# Editing a nanobody against a Desulforamulus profundi methyltransferase

The starting design is a nanobody that lies across a mostly helical surface of a methyltransferase from Desulforamulus profundi. All structures and binding outcomes here come from computation, and none has been measured.

Target, possibly one domain of the enzyme: MFEWIIGEGWCNKQVSNPLMDKIQAMAKAADDGWGKAYGLFGKVVQEKELKVGAEIGVAFGGHAESLLKIPTLEKLYGVDPYLHMENYNDPMNLPQLEFDQLYQYTLDRLSSFAEKYRHIRKPSIDAVNDIVGQIDFVYIDADHSFQGVLRDLTVWFPKVTKGGIIGGHDYGHPNFPGVKRAVDEFLTDSGGLFTQREKGFGGLKR

Starting nanobody: DVQLQESGGGLVQAGGSLRLSCAASGSIDSFLLVGWWRQAPGKEREFVARIINGRVIRLADSVKGRFTISIDSAENTLALQMNRLKPEDTAVYYCFALNRNAYWGQGTQVTVSS

The two are predicted to dock like this:
Amino acid sequence: MFEWIIGEGWCNKQVSNPLMDKIQAMAKAADDGWGKAYGLFGKVVQEKELKVGAEIGVAFGGHAESLLKIPTLEKLYGVDPYLHMENYNDPMNLPQLEFDQLYQYTLDRLSSFAEKYRHIRKPSIDAVNDIVGQIDFVYIDADHSFQGVLRDLTVWFPKVTKGGIIGGHDYGHPNFPGVKRAVDEFLTDSGGLFTQREKGFGGLKR
Amino acid sequence: DVQLQESGGGLVQAGGSLRLSCAASGSIDSFLLVGWWRQAPGKEREFVARIINGRVIRLADSVKGRFTISIDSAENTLALQMNRLKPEDTAVYYCFALNRNAYWGQGTQVTVSS
């Protein structure tokens, strides 16, 4: 990696990258705050021995990493454009330079799972076309607005094989009322089984 | 940038019919989802009807058998035929179109009197 270390020998170990330092601090805070919930959807994946899935919204990669540790999982597609959106009021709507750094951080974090993980850096509506055939599960955790969740459900529900599952995050969260609204309206049409898990949702495609 | 314009709202007696239309400035066939939502006074906006990928039709349980949703590709419009109207159907009706972006119309008032 470091072919020339002049003078001190290990200069990259001491060189601060303020953007990466910020991203690493945010990733630690995310794992500390969200990490106790990482296993909730993963229990379903493991119990049903689901083989191929997609996570819509990857962010810092903590939840994706937890899924990739499941021994029976063969493939995970991570869908996240890491793209700043104007007029989107969400703590995760980072400036574009920070999103670019977050993308590199997440690829590095997940690099030990390169045989199982494929990242698709595209908007959700475009990314679905990069996956051939149907998959066993989809986990939705990207745009928390009503229209964002409705879009992701509409795009990805047909991609889930019969007997597969679709789930997501923040169902019933008071800061994201659009999630519950979109899910409830979507389920009225789908006829699927729905269960609320701690700040999440899930449904079996029949 | 897509513009949606509703028309066809108005005052009607219970049991009557209205046809709402939504004209789009861009191709209505290009959307992942098009549909109608409504908002009654003092209530949250609620789902009425939608078409996914131009072919998968869904209606809310409260309007099944009474309302019909359709696309006229030649006229580039989305329509909502509302039959056997009830006072509880009184609301502002919004056209909605969804692709990479979400677009709402300005709404059209439907008032159903007893």

Numbering runs sequentially along each chain and follows no antibody scheme. In the nanobody's CDR1, L32 rests against target I125, R151, T154 and V155, and L33 against target L150. CDR3 sets L98 on target L150 and R151, and R100 beside target D126. CDR2 reaches target T154 and D189. The framework also takes part: W37 meets target F146, L150 and E185, F47 lies on target E185 and D189, and E44 pairs with target R181.

Each mutant is made from, and compared with, the best design so far, called the parent.

## R58I

R58 in CDR2 leans on target D189 and hydrogen-bonds to its backbone. With isoleucine here, predicted affinity increases, and the mutant becomes the parent. I58 still touches D189 without the hydrogen bond, and binder F47 gains a backbone hydrogen bond to target E185. A compact nonpolar side chain may let this edge settle better.

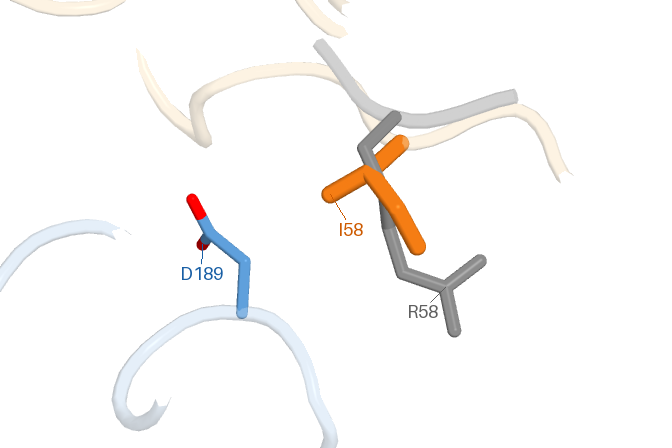
R58I beside target D189, with the old side chain gray, the new one orange and target residues blue. Each close-up shows one of several predicted models, with close polar atoms joined by dashes; the description keeps to bonds found in a majority of the models.

## L32Y and I58F

Binder L32 contacts target I125, R151, T154 and V155, while binder I58 touches target D189. The mutant with aromatics at both is predicted to bind far worse and is dropped. It has no reliable modelled placement. Crowding around the tyrosine is plausible, but either edit could be responsible.

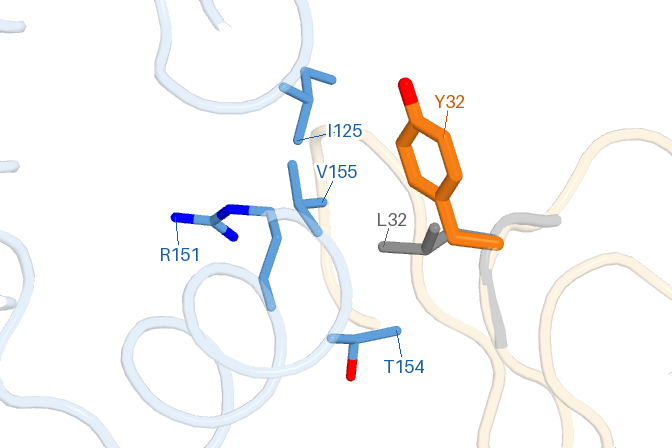
L32Y among target I125, R151, T154 and V155.

## N99D

N99 in CDR3 hydrogen-bonds through its backbone to target R151. Set against the parent, the aspartate mutant shows about the same predicted binding, so asparagine stays. The bond persists, as one might expect of a contact made by the main chain.

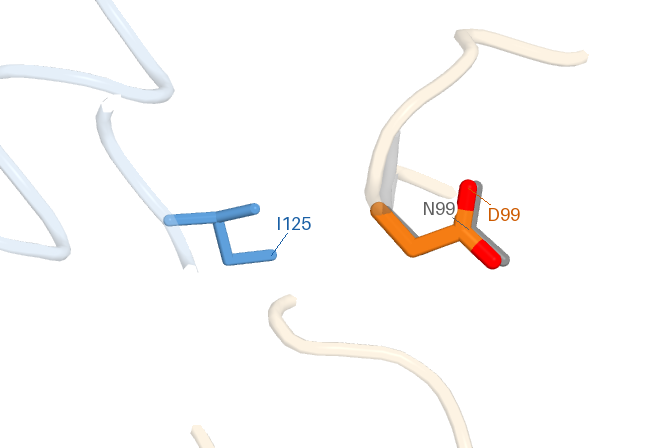
N99D near target I125.

## L33M and R100W

Binder L33 rests on target L150. Binder R100 touches target I125, forms a salt bridge with D126 and, in this parent, bonds through its backbone to R151. With methionine and tryptophan in their places, predicted affinity falls sharply, and the parent stands. No dependable complex emerges, and the effects of the two edits cannot be separated.

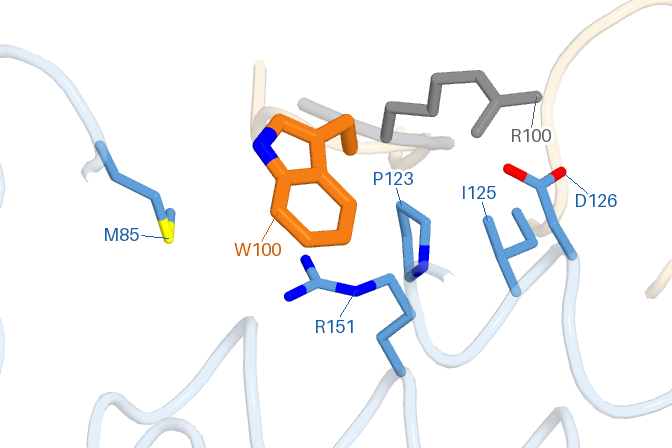
R100W with target M85, P123, I125, D126 and R151.

## R100Y

This edit puts tyrosine in place of binder R100, with its contacts to target I125, D126 and R151. The mutant is a keeper, predicted to bind better, and becomes the parent. Y100 lies against target P123, I125 and D126, hydrogen-bonds to D126 and keeps the backbone bond to R151. Broader packing with a polar tip seems to outweigh the loss of the salt bridge here and of the one between binder E44 and target R181.

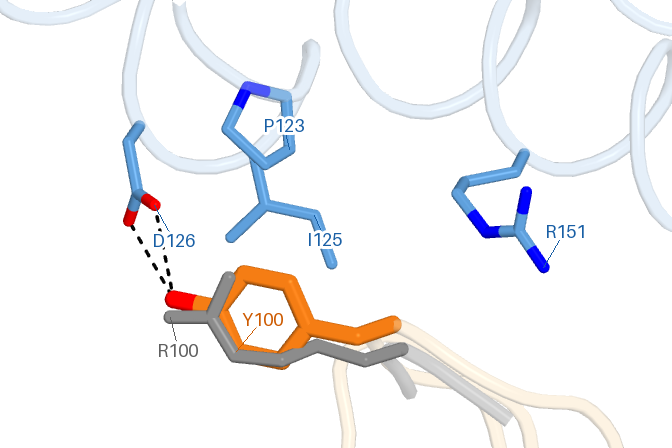
R100Y with target P123, I125, D126 and R151.

## N99G

Glycine removes the side chain of binder N99, whose backbone bonds to target R151. Compared with the parent, computed binding is essentially indistinguishable, and the edit is not kept. G99 retains that bond. Binder R45 gains a backbone bond to target R181 and binder L98 reaches target Q147, while binder Y100 loses its backbone bond to R151. These shifts may offset one another.

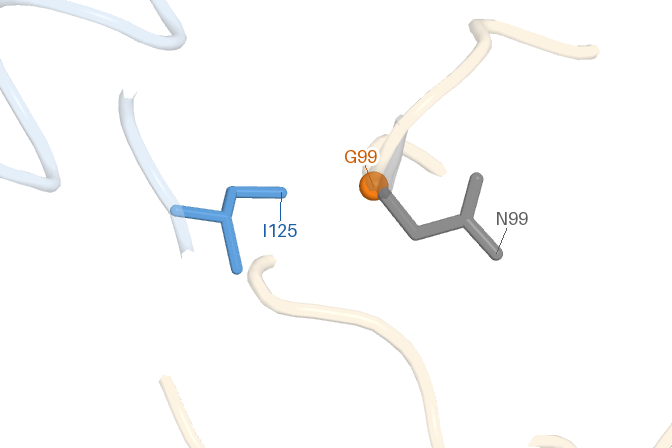
N99G near target I125.

## F96L and L98W

In CDR3, F96 only grazes target Q147 and L150, while L98 sits against target L150 and R151. After the change to leucine and tryptophan, predicted affinity drops steeply, and neither edit is kept. The binder cannot be placed with confidence. Tryptophan may be too bulky here, though losing the neighbouring phenylalanine could also matter.

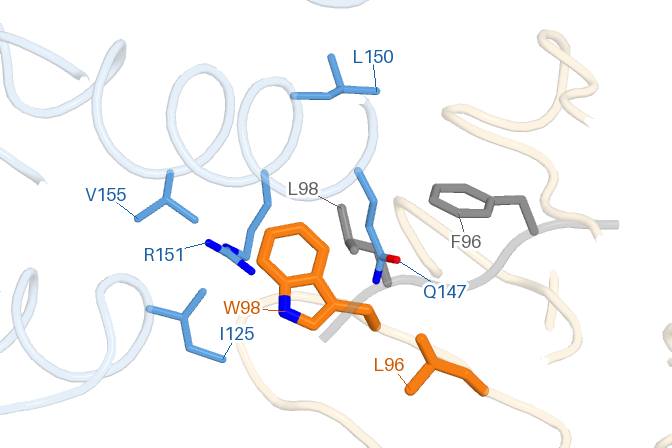
F96L and L98W with target I125, Q147, L150, R151 and V155.

## R55T and V56E

Neither R55 nor V56, both in CDR2, makes lasting contact with the target. The mutant with threonine and glutamate is predicted to bind better and becomes the parent. The new residues make no steady contact either, although binder F96 now packs against target L150. The edits make the loop more negative and might act indirectly, but the contacts do not explain the gain, and neither edit can be credited alone.

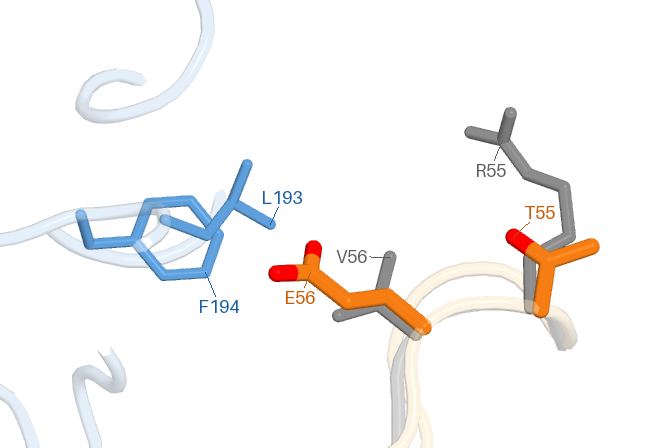
R55T and V56E with target L193 and F194.

## L98H

Histidine replaces binder L98, which lies on target L150 and R151. Against the parent, the mutant's predicted binding is far inferior, so leucine stays. No trustworthy arrangement is found. A polar ring probably suits the nonpolar surface of L150 and the R151 stalk poorly.

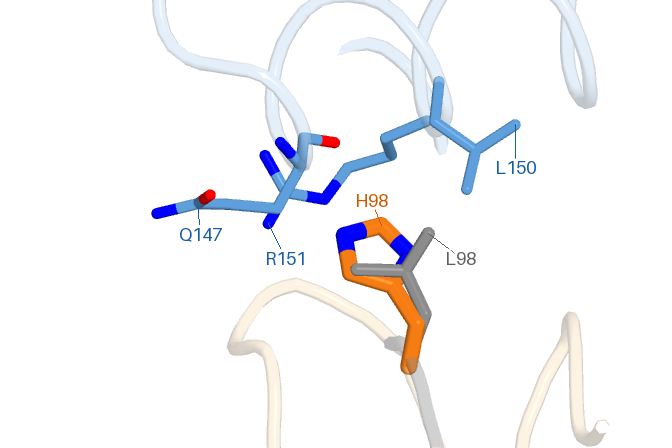
L98H laid onto the parent's pose, with target Q147, L150 and R151.

## L98I

Isoleucine matches the size of binder L98, which contacts target L150 and R151, but branches nearer the backbone. Predicted affinity decreases, and the parent stands. I98 still touches both residues, yet target R151 loses its contact with binder L32 and its bond to the backbone of binder N99. Shape therefore seems to matter as well as hydrophobicity.

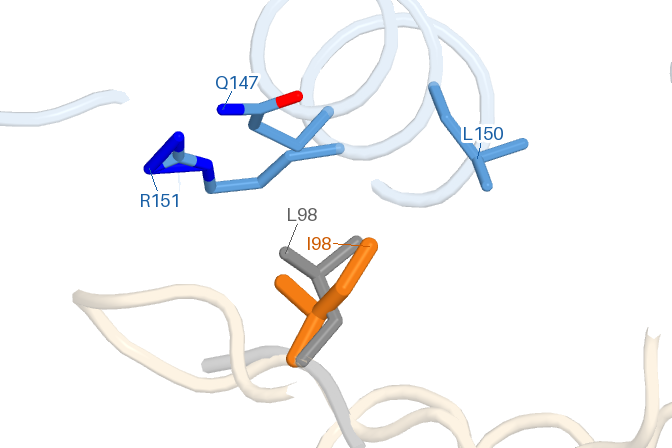
L98I with target Q147, L150 and R151.

## L98N

Asparagine puts an amide where binder L98 meets target L150 and R151. This mutant is expected to bind far worse and is dropped. N98 hydrogen-bonds to the backbone of target Q147 but gives up leucine's packing, and binder F96 comes off L150. The polar bond apparently cannot repay the lost nonpolar contact.

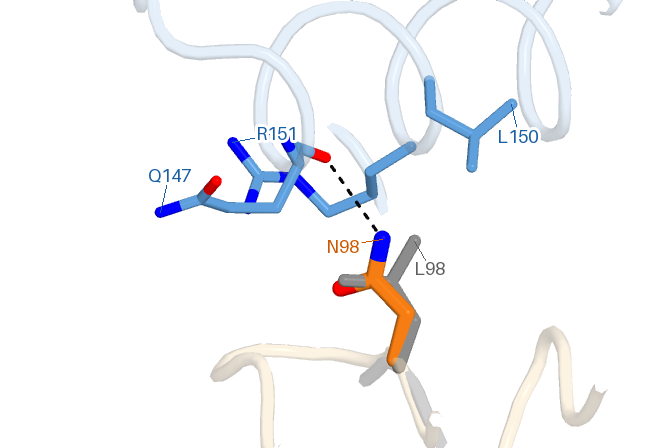
L98N with target Q147, L150 and R151.

## Y100N

Binder Y100 covers target P123, I125 and D126, with hydrogen bonds to D126 and R151. Set beside the parent, the asparagine mutant is far weaker in predicted binding and is not kept. Only the backbone bond to R151 survives at this position, though binder R50 gains a bond to the backbone of target E185. Asparagine is probably too short to span the patch.

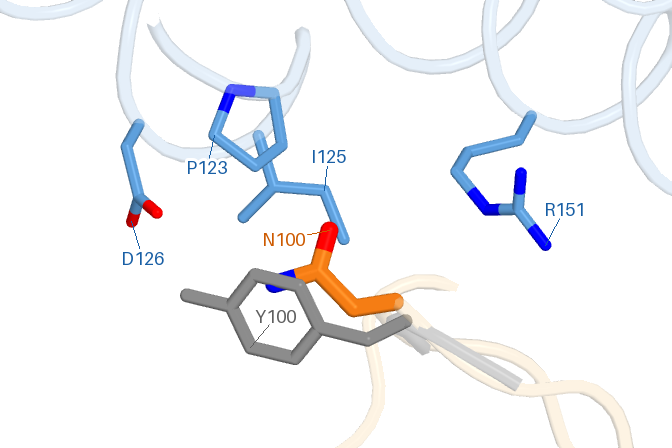
Y100N with target P123, I125, D126 and R151.

## L33H

Histidine takes the place of L33, the CDR1 residue resting on target L150. Predicted affinity falls a long way, and the parent stands. The mutant finds no convincing position on the target. A polar ring is likely a poor partner for the hydrocarbon side chain of L150.

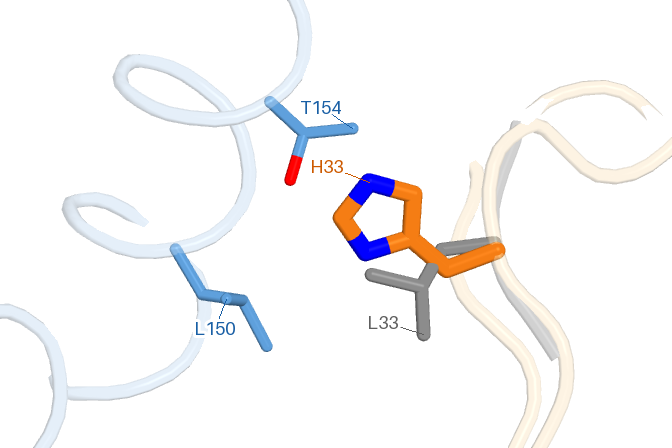
L33H laid onto the parent's pose, with target L150 and T154.

## Y100L

Leucine replaces the ring and hydroxyl that binder Y100 presents to target P123, I125 and D126. The mutant is computed to bind far worse and is dropped. L100 keeps contact with P123 and I125 and the backbone bond to target R151, but no longer engages D126. Leucine's nonpolar packing alone appears insufficient here.

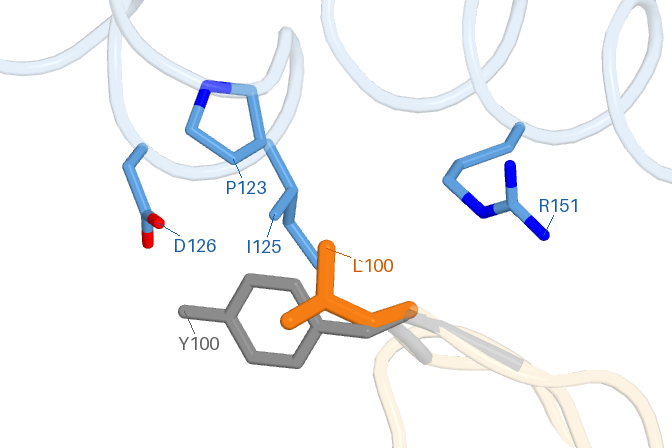
Y100L with target P123, I125, D126 and R151.

## R50L

R50 in CDR2 pairs with target D189 in the starting design but lies against target F186 in the parent. Compared with that parent, the leucine mutant is far inferior in predicted binding, so arginine stays. Its placement is too uncertain to show contacts. Arginine's reach or its positive charge near target E185 and D189 may be what is missed.

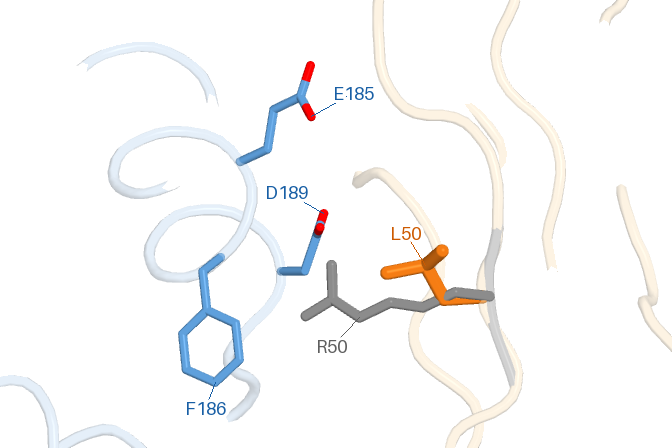
R50L laid onto the parent's pose, with target E185, F186 and D189.

## N99G on the parent carrying T55 and E56

Glycine again replaces binder N99, which still bonds through its backbone to target R151. Predicted affinity is roughly maintained, and the parent stands. G99 keeps the bond. Binder E44 now touches target R181, binder R50 bonds to the backbone of target E185 and binder L98 reaches target Q147, while binder F96 leaves target L150. The side chain at 99 again seems to contribute little.

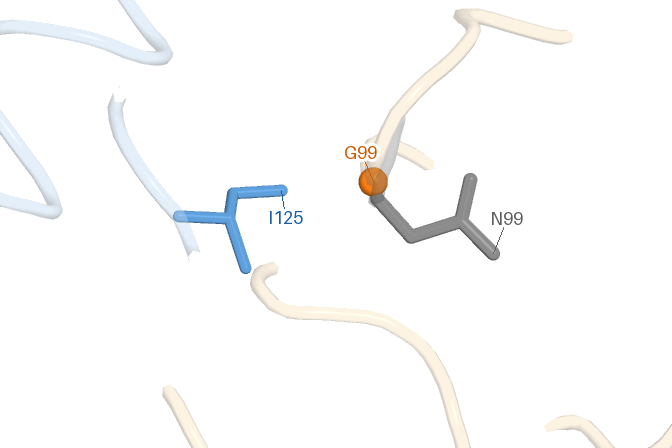
N99G near target I125.

## L98Q

Glutamine brings a longer amide to binder L98's site on target L150 and R151. The mutant is predicted to bind far worse and is dropped. No reliable complex is modelled. As with histidine and asparagine, a polar group seems unable to stand in for leucine's packing.

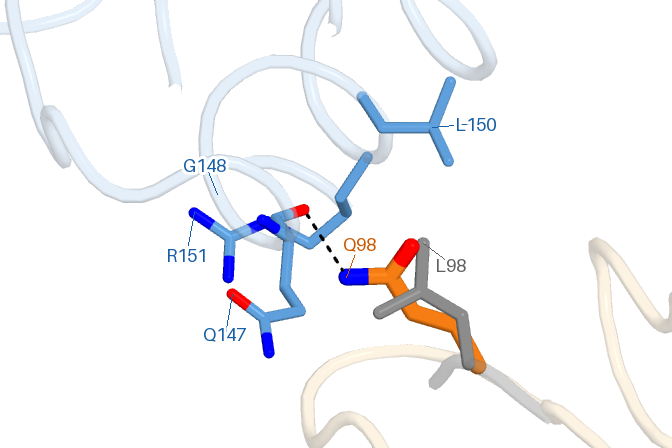
L98Q with target Q147, G148, L150 and R151.

## The resulting design

The best design carries R55T, V56E, R58I and R100Y. It is predicted to bind far better than the starting nanobody, and its interface is modelled with confidence.

Final nanobody: DVQLQESGGGLVQAGGSLRLSCAASGSIDSFLLVGWWRQAPGKEREFVARIINGTEIILADSVKGRFTISIDSAENTLALQMNRLKPEDTAVYYCFALNYNAYWGQGTQVTVSS

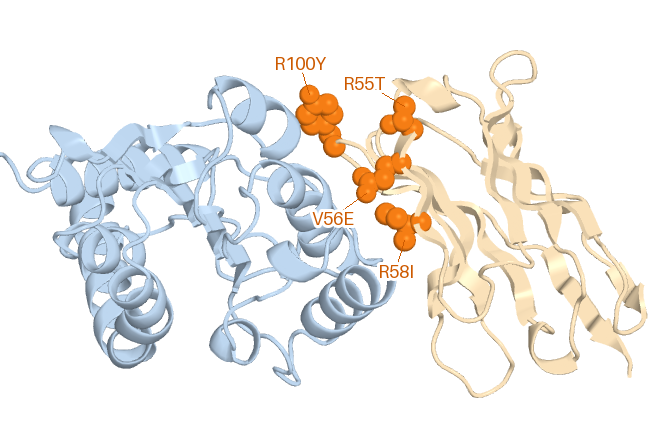
The whole final complex, with the target pale blue, the binder pale orange and the side chains that differ from the start as orange spheres.

## What this target wants from a binder

The predictions favor a nonpolar core around target L150 and R151, supplied by binder L32, L33, W37, F96 and L98. At binder position 98 they favor leucine specifically: isoleucine fares worse, and histidine, asparagine and glutamine far worse. They also argue against histidine at 33. Larger aromatics at 32, 58, 98 and 100 call for caution, though Y32, F58, W98 and W100 appear only in paired edits, where blame cannot be assigned.

At binder position 100, the predictions favor tyrosine, probably because it both covers target P123 and I125 and hydrogen-bonds to target D126, which asparagine and leucine fail to engage. Binder position 99 works through its backbone and tolerates aspartate or glycine.

In CDR2, the predictions favor keeping arginine at 50, placing isoleucine at 58 against target D189, and carrying T55 and E56 together, although that pair makes no steady contact with the target.